# Designing a binder to a Cardiobacterium DUF6966 domain-containing protein

Target sequence: MNYLDEIQNTVDDIIAILEKYDDDWANVFKRIKNNLYLNQKNTIRDIRYLYGGMGSFNDFVLQKDGNMPKDDNNKLYELRTKLYELCCQQTLS

Starting binder sequence: MTPEEVVDKLIEKGKNDPEALLYVLRTGDEEVIKILISRSSIAMVLYLREKYGSDFALKVQKALRFNKELQKEFRENPYKVLEEIEKASQ

Computed backbone of the complex, before any changes:
């Protein structure tokens, strides 16, 4: 599987979770998905920019109906960690 | 052990044990609590849900998500930022 395909698959998995909890974040990643192959360098930079301090994509918590779903929060943690690592690999070439 | 080192251990433990975070948020040292809620969304959300309610916890996360300046301010002075968000959400 090539580099961009890994990113797109990770983004797809992230969208699937976000659609259940947070339309604003889901729409951000849907735009990323649409632009990834058309504008790779800028899209990867845009993904990295989402990783910041408290409440950024790097460290926010899924909530619904007054609850924090443990399994989906754990899956999101794994996926956002993987996405950041993938987006940082490109800077080495 | 410094308060920051305590917080780092609590964040790691809290990934699988949110009750440990709740215990510290209820009974712990004030400086540890301040640092913890400024560096961990899970700890912040648990704290806000208890003190203010779930709607406010979500509102705070939404206020921070795309605002890098507010994220930086929150890390430095979380209680001031929380007061500002609460006041604005009248």
């Amino acid at each position: 599987m090539n580099y961009l395909d890994e990113i797109q698959n990770t983004v797809d998995d992230i969208i699937a979770i976000l659609e259940k909890y947070d339309d604003d974040w889901a729409n951000v990643f849907k735009r990323i998905k649409n632009n990834l192959y058309l504008n790779q360098k800028n899209t990867i930079r845009d993904i990295r920019y989402l990783y910041g301090g408290m409440g950024s994509f790097n460290d926010f918590v899924l909530q619904k109906d007054g609850n924090m779903p443990k399994d989906d929060n754990n899956k999101l943690y794994e996926l956002r960690t993987k996405l950041y690592e993938l987006c940082c690999q490109q800077t080495l070439s | 052990m410094t308060p920051e080192e305590v917080v780092d251990k609590l964040i790691e433990k809290g990934k699988n044990d949110p009750e440990a975070l709740l215990y510290v948020l209820r009974t712990g040292d004030e400086e540890v609590i301040k640092i913890l809620i400024s560096r961990s969304s899970i700890a912040m959300v648990l704290y806000l849900r208890e003190k203010y309610g779930s709607d406010f916890a979500l509102k705070v996360q939404k206020a921070l998500r795309f605002n890098k300046e507010l994220q930086k301010e929150f890390r430095e002075n979380p209680y001031k930022v929380l007061e500002e968000i609460e006041k604005a959400s009248q």

Every structure and binding outcome here is a computed prediction, with no experimental measurement behind it.

## Around the target's Met54

Q: I only have budget for mutants predicted to improve binding. Does p.Ser38Trp, in the binder's helix 3, qualify?

A: It doesn't; predicted binding goes down. Ser38 only grazes the target's Met54. The mutant cannot be placed confidently on the target, so crowding by the large indole is only a guess. The starting design remains the running best.

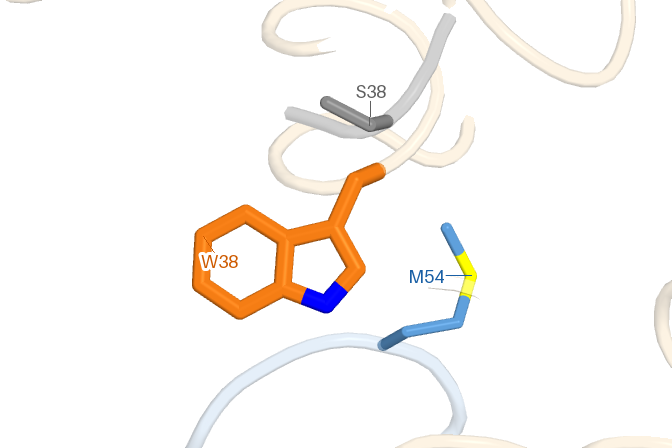
Close-up of p.Ser38Trp by the target's Met54, with the old side chain gray, the new one orange and target residues blue. These views use one predicted model apiece and draw its polar contacts as dashes; the discussion ignores those that don't recur across predictions.

Q: What is the predicted impact of p.Arg49Ala/p.Gln71Tyr, in helices 4 and 6, on binding strength?

A: It decreases. Arg49 hydrogen-bonds to the target's Gly66 backbone, and Gln71 rests against the target's Gly53 and bonds to its backbone. Alanine cannot make such a side-chain bond, and tyrosine may fit poorly, but no reliable pose emerges and neither replacement can be singled out.

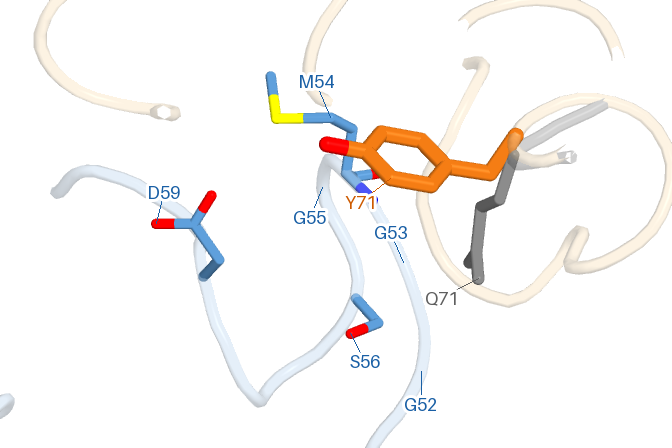
The p.Gln71Tyr replacement, laid onto the earlier pose, near the target's Gly53 and Met54.

Q: Which direction does predicted binding move with p.Met44Tyr/p.Leu46Arg, both in helix 4?

A: Downward. The binder's Met44 and Leu46 lie against the target's Met54 and Met68, respectively. A stiff ring or a charge may disturb this nonpolar packing, though the mutant's placement is too uncertain to tell.

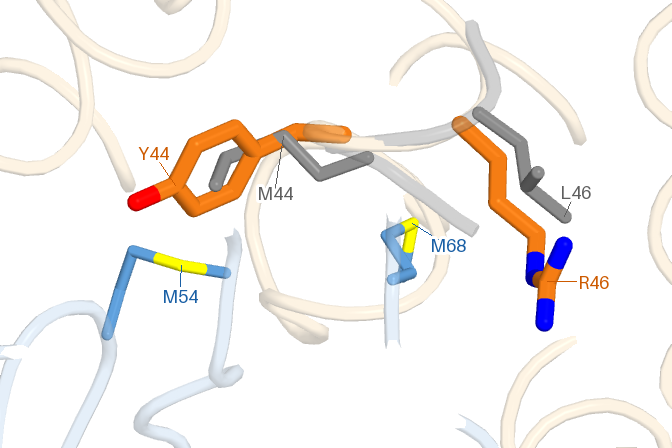
The p.Met44Tyr/p.Leu46Arg replacements with the target's Met54 and Met68.

Q: Is binding predicted to survive p.Arg39Trp/p.Ser40Ile, at the end of helix 3 and in the next loop, intact?

A: Yes, essentially intact. Both original residues merely brush the target's Met54 and Asp59, and their successors brush only Met54. The added hydrophobic surface apparently finds little to cover, and the running best is unchanged.

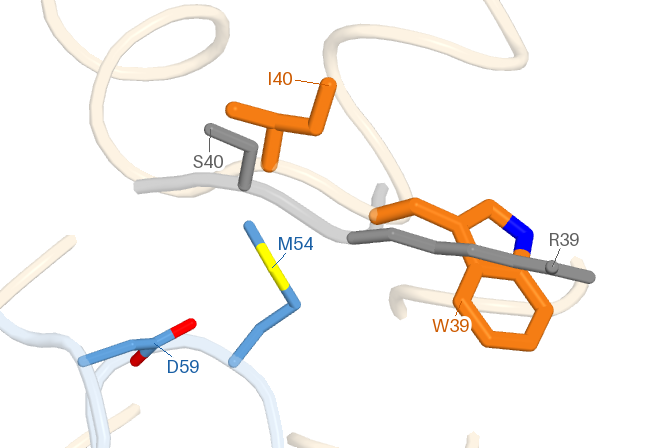
The p.Arg39Trp/p.Ser40Ile replacements beside the target's Met54 and Asp59.

Q: Does p.Ser40Tyr/p.Ser41Lys, at the entrance to helix 4, qualify as a predicted improvement?

A: It doesn't; modelled binding goes down. Ser40 is peripheral, but Ser41 nestles against the target's Asp59, hydrogen-bonding to its side chain and backbone. Lysine could complement that acid yet may be too long for the space. Tyrosine could also be responsible, and there is no trustworthy pose to decide.

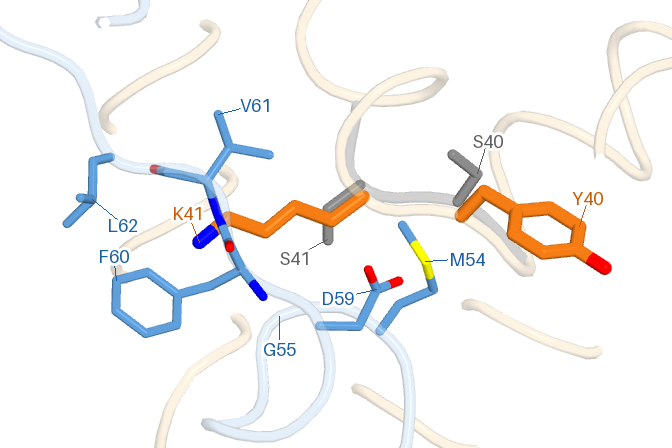
The p.Ser40Tyr/p.Ser41Lys replacements, laid onto the earlier pose, near the target's Met54, Asp59 and Phe60.

## Helix 5 and the following loop

Q: How is p.Gln61Val, in helix 5, expected to affect binding strength?

A: It decreases. The binder's Gln61 lies along the target's Phe60 and Val61 and hydrogen-bonds to the latter's backbone. Valine lacks both the reach and the amide, a plausible explanation, although the mutant has no dependable pose.

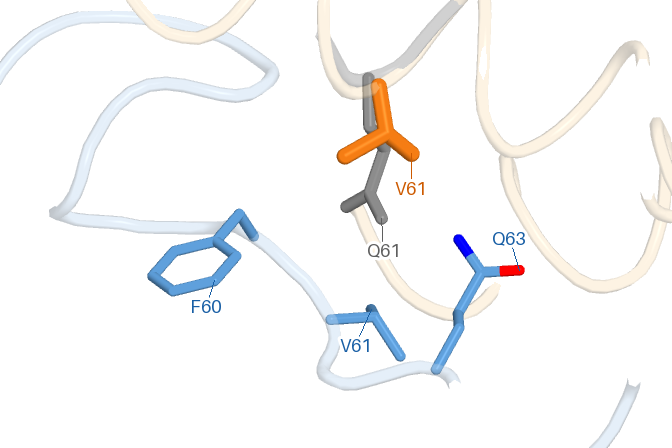
The p.Gln61Val replacement, laid onto the earlier pose, with the target's Phe60, Val61 and Gln63.

Q: Which way does computed binding move with p.Phe66Glu, in the loop after helix 5?

A: Downward. Phe66 covers the target's Trp25 and Val28. The mutant's position is uncertain, but glutamate probably suits this hydrophobic patch poorly, especially with the target's Asp24 nearby.

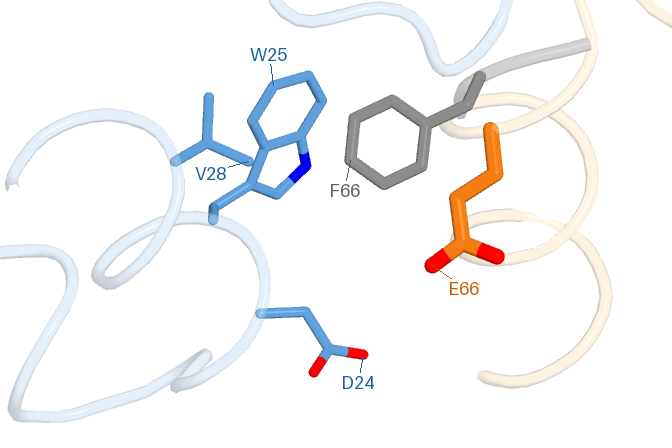
The p.Phe66Glu replacement, laid onto the earlier pose, by the target's Asp24, Trp25 and Val28.

## Helix 1 and other contact sites

Q: Does predicted binding come through p.Lys15Arg/p.Phe74Tyr, in helices 1 and 6, intact?

A: Yes, and it improves. Arg15 leans on the target's Tyr77 as lysine did, but without lysine's hydrogen bond. Tyr74 keeps phenylalanine's contact with the target's Met54. These contacts do not explain the gain, and neither replacement can claim it alone. Both enter the running best.

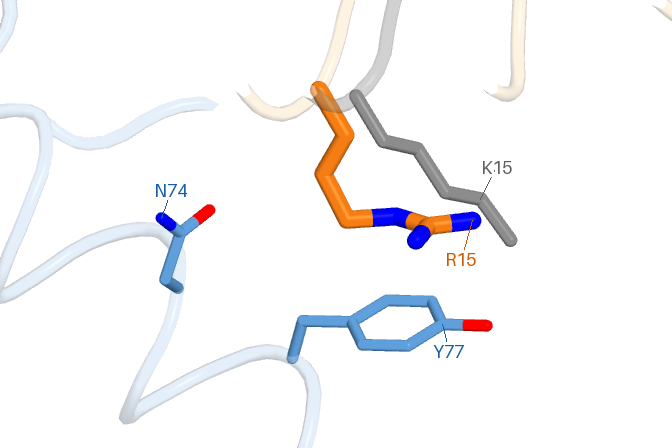
The p.Lys15Arg replacement beside the target's Asn74 and Tyr77.

Q: My budget covers only predicted gains. Does p.Asn16Glu, in helix 1, qualify?

A: It doesn't; predicted binding is about flat. Asn16 makes a backbone hydrogen bond with the target's Lys70, whereas glutamate hardly reaches that lysine. The opposite charges form no salt bridge, and Asn16 stays.

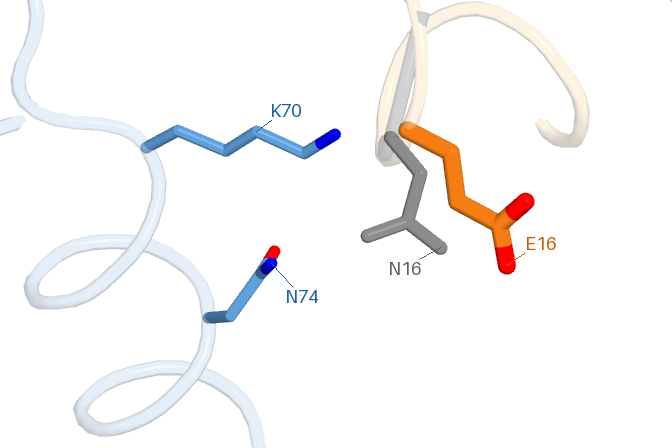
The p.Asn16Glu replacement near the target's Lys70 and Asn74.

Q: What does p.Asn16Lys/p.Arg49Met, in helices 1 and 4, do to modelled binding strength?

A: It increases. Lys16 trades the bond with the target's Lys70 for contact with its Tyr77. Met49 gives up the bond to the target's Gly66 and only skims that loop. Meanwhile, Arg15 gains hydrogen bonds with the target's Gly52 and Arg80 and touches its Asn58.

Binder Ser41 loses its bond to the target's Asp59 backbone, and binder Val45 draws away from the target's Gln63 and Met68. Better seating of helix 1 may outweigh these losses. Both replacements are carried forward, their separate effects unknown.

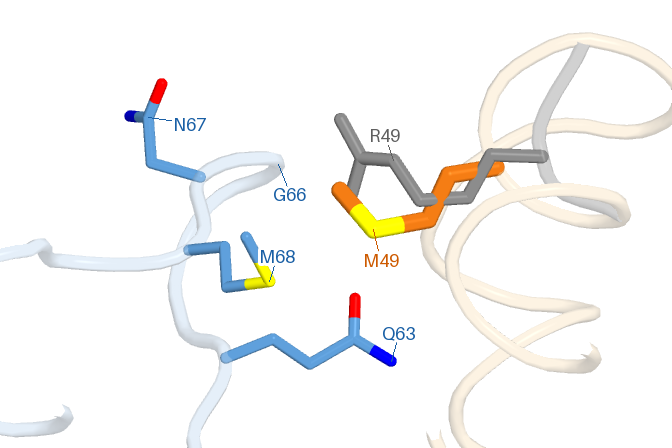
The p.Arg49Met replacement alongside the target's Gln63, Gly66, Asn67 and Met68.

## Helices 4 and 5 against the target's loops

Q: In which direction does p.Ser41Val, in helix 4, move predicted binding?

A: Sharply upward. Serine's side-chain hydrogen bonds to the target's Gly55 and Asp59 disappear, but valine keeps the backbone bond to Asp59 and fits against both Asp59 and Met54. Binder Ile42 adds a backbone bond with Asp59, and binder Val45 regains the target's Gln63. A compact hydrophobe seems to fill this spot better than a hydroxyl. Val41 joins the running best.

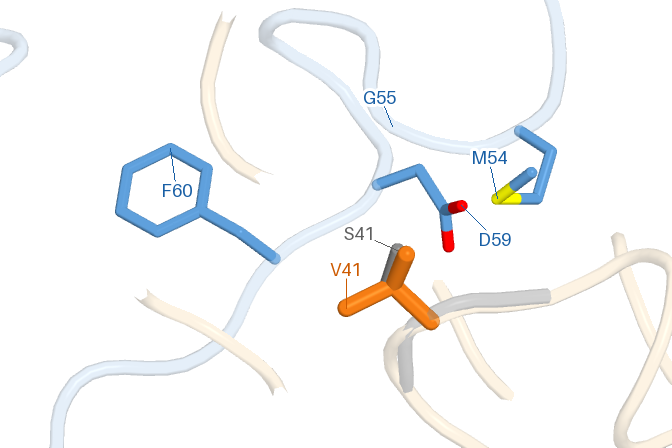
The p.Ser41Val replacement among the target's Met54, Gly55, Asp59 and Phe60.

Q: Is binding expected to survive p.Leu58Ala, in helix 5, intact?

A: No, predicted binding weakens greatly. Leu58 presses against the target's Gln63, which alanine scarcely reaches, and binder Gln71 loses contact with the target's Met54. Leucine's bulk probably fills the interface and may also brace the binder's helices.

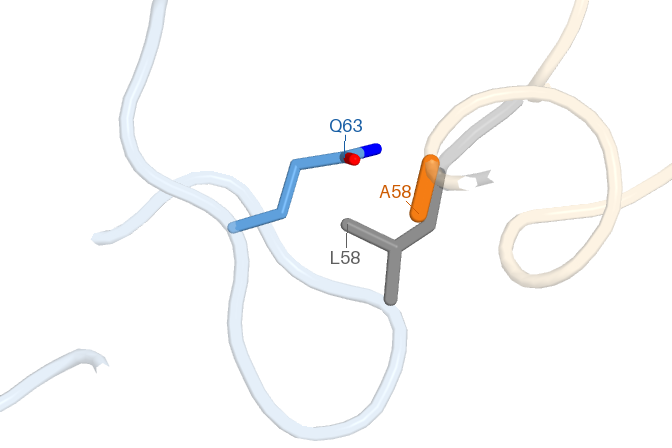
The p.Leu58Ala replacement opposite the target's Gln63.

Q: If only predicted improvements are funded, does p.Gln61Arg, in helix 5, qualify?

A: It doesn't; predicted binding drops steeply. Arginine keeps the hydrogen bond to the target's Val61 backbone and adds a salt bridge to its Asp23, while binder Arg65 gains one to its Asp24. However, binder Val45, Ser54 and Phe66 lose contact with the target's Gln63, Gly66 and Asp24, respectively. Since valine also fared badly here, glutamine's particular size and neutral amide may matter more than extra charge pairing.

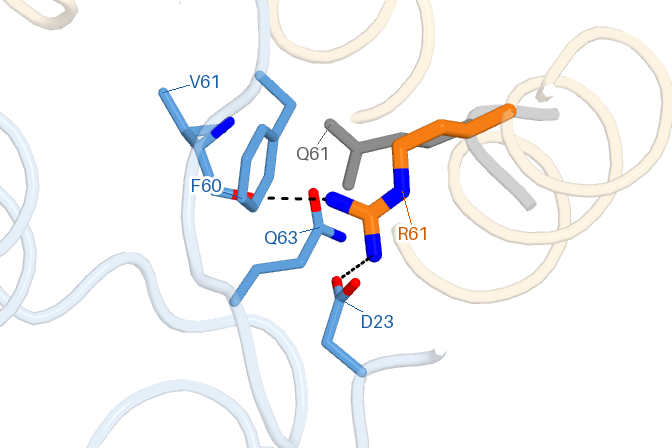
The p.Gln61Arg replacement with the target's Asp23, Phe60, Val61 and Gln63.

## Contacts from helices 1 and 4

Q: What is the computed impact of p.Arg15Ala, in helix 1, on binding strength?

A: It decreases greatly. Arg15 hydrogen-bonds to the target's Gly52 backbone and makes a backbone bond with its Arg80. Alanine keeps neither, only grazing the target's Tyr77 and Arg80. Distant contacts also lapse, including binder Ile42's packing against the target's Asp59, which suggests that arginine steadies the whole interface.

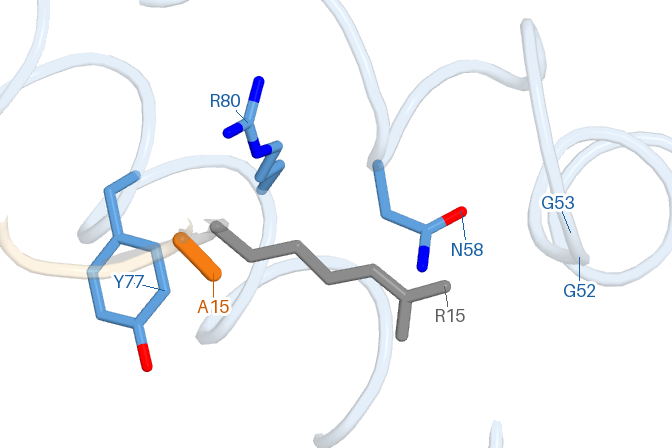
The p.Arg15Ala replacement near the target's Gly52, Asn58, Tyr77 and Arg80.

Q: Where does predicted binding go with p.Arg15Lys/p.Ser40Asn, in helix 1 and the loop before helix 4?

A: Far downward. Lys15 finds no lasting partner, and Asn40 stays marginal near the target's Met54. Helix 4 gains some packing, but binder Lys16 leaves the target's Tyr77 and binder Val41 loses its backbone bond with the target's Asp59. Together with the alanine result, this suggests that position 15 needs arginine's guanidinium group and not just a positive charge, though Asn40 may contribute.

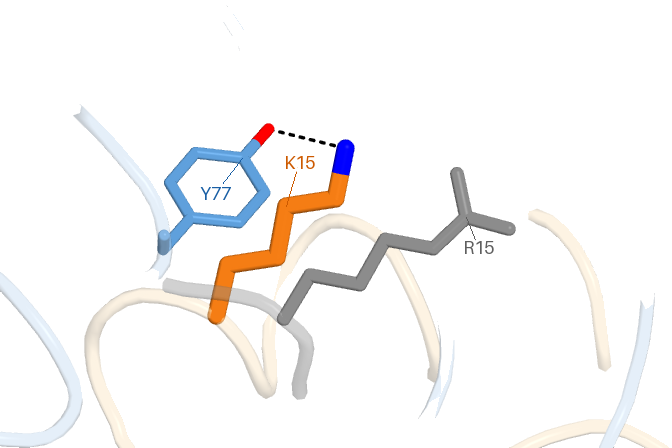
The p.Arg15Lys replacement near the target's Tyr77, with the old binder laid onto the new pose.

Q: Does modelled binding withstand p.Leu46Val, in helix 4?

A: Yes, and it improves. Valine meets the target's Met68 just as leucine did. Binder Arg15 regains contact with the target's Asn58, while binder Ser54 loses a hydrogen bond to the target's Gly66 backbone. The smaller side chain may let the helix settle, but the contacts give no clear reason. Val46 is kept.

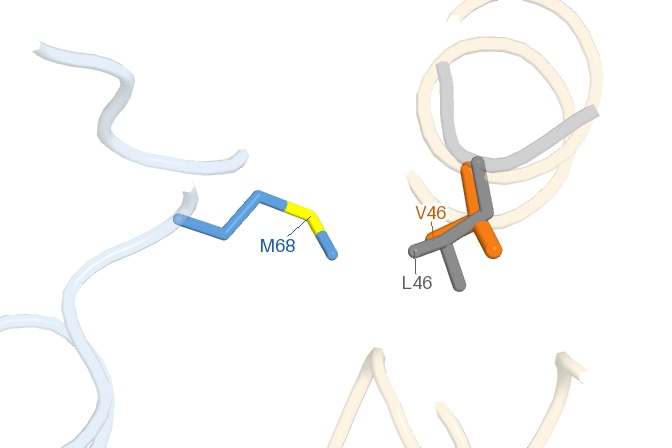
The p.Leu46Val replacement against the target's Met68.

## What the target wants

The overall best carries p.Lys15Arg/p.Asn16Lys/p.Ser41Val/p.Leu46Val/p.Arg49Met/p.Phe74Tyr. It has a confidently modelled interface and is predicted to bind far better than the starting design.

Final binder sequence: MTPEEVVDKLIEKGRKDPEALLYVLRTGDEEVIKILISRSVIAMVVYLMEKYGSDFALKVQKALRFNKELQKEYRENPYKVLEEIEKASQ

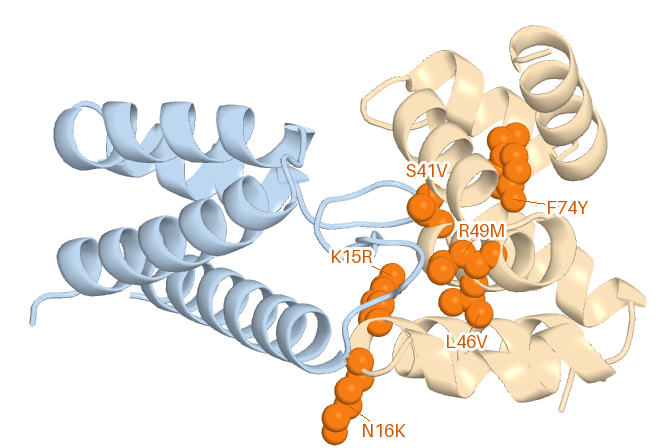
The final complex, with the target pale blue, the binder pale orange and side chains that differ from the start as orange spheres.

The predictions favor arginine at binder position 15, reaching the target's Gly52, Asn58 and Arg80. Along helix 4 they favor compact hydrophobes: Val41 against the target's Met54 and Asp59, and Val46 against its Met68. They also favor keeping leucine's bulk at 58 for the target's Gln63, a neutral glutamine at 61 for its Val61 backbone, and an aromatic ring at 66 over its Trp25 and Val28. Binder Lys16, Met49 and Tyr74 meet the target's Tyr77, Met68 and Met54, respectively, but are supported only as members of pairs.

The predictions argue against trimming binder positions 15 or 58 to alanine, putting tryptophan at 38, valine or arginine at 61, or glutamate at 66. Extra hydrophobic bulk at 39 and 40 brings no predicted gain. Overall, they favor close packing and backbone hydrogen bonds along the target's loops over charges added to pair with nearby residues.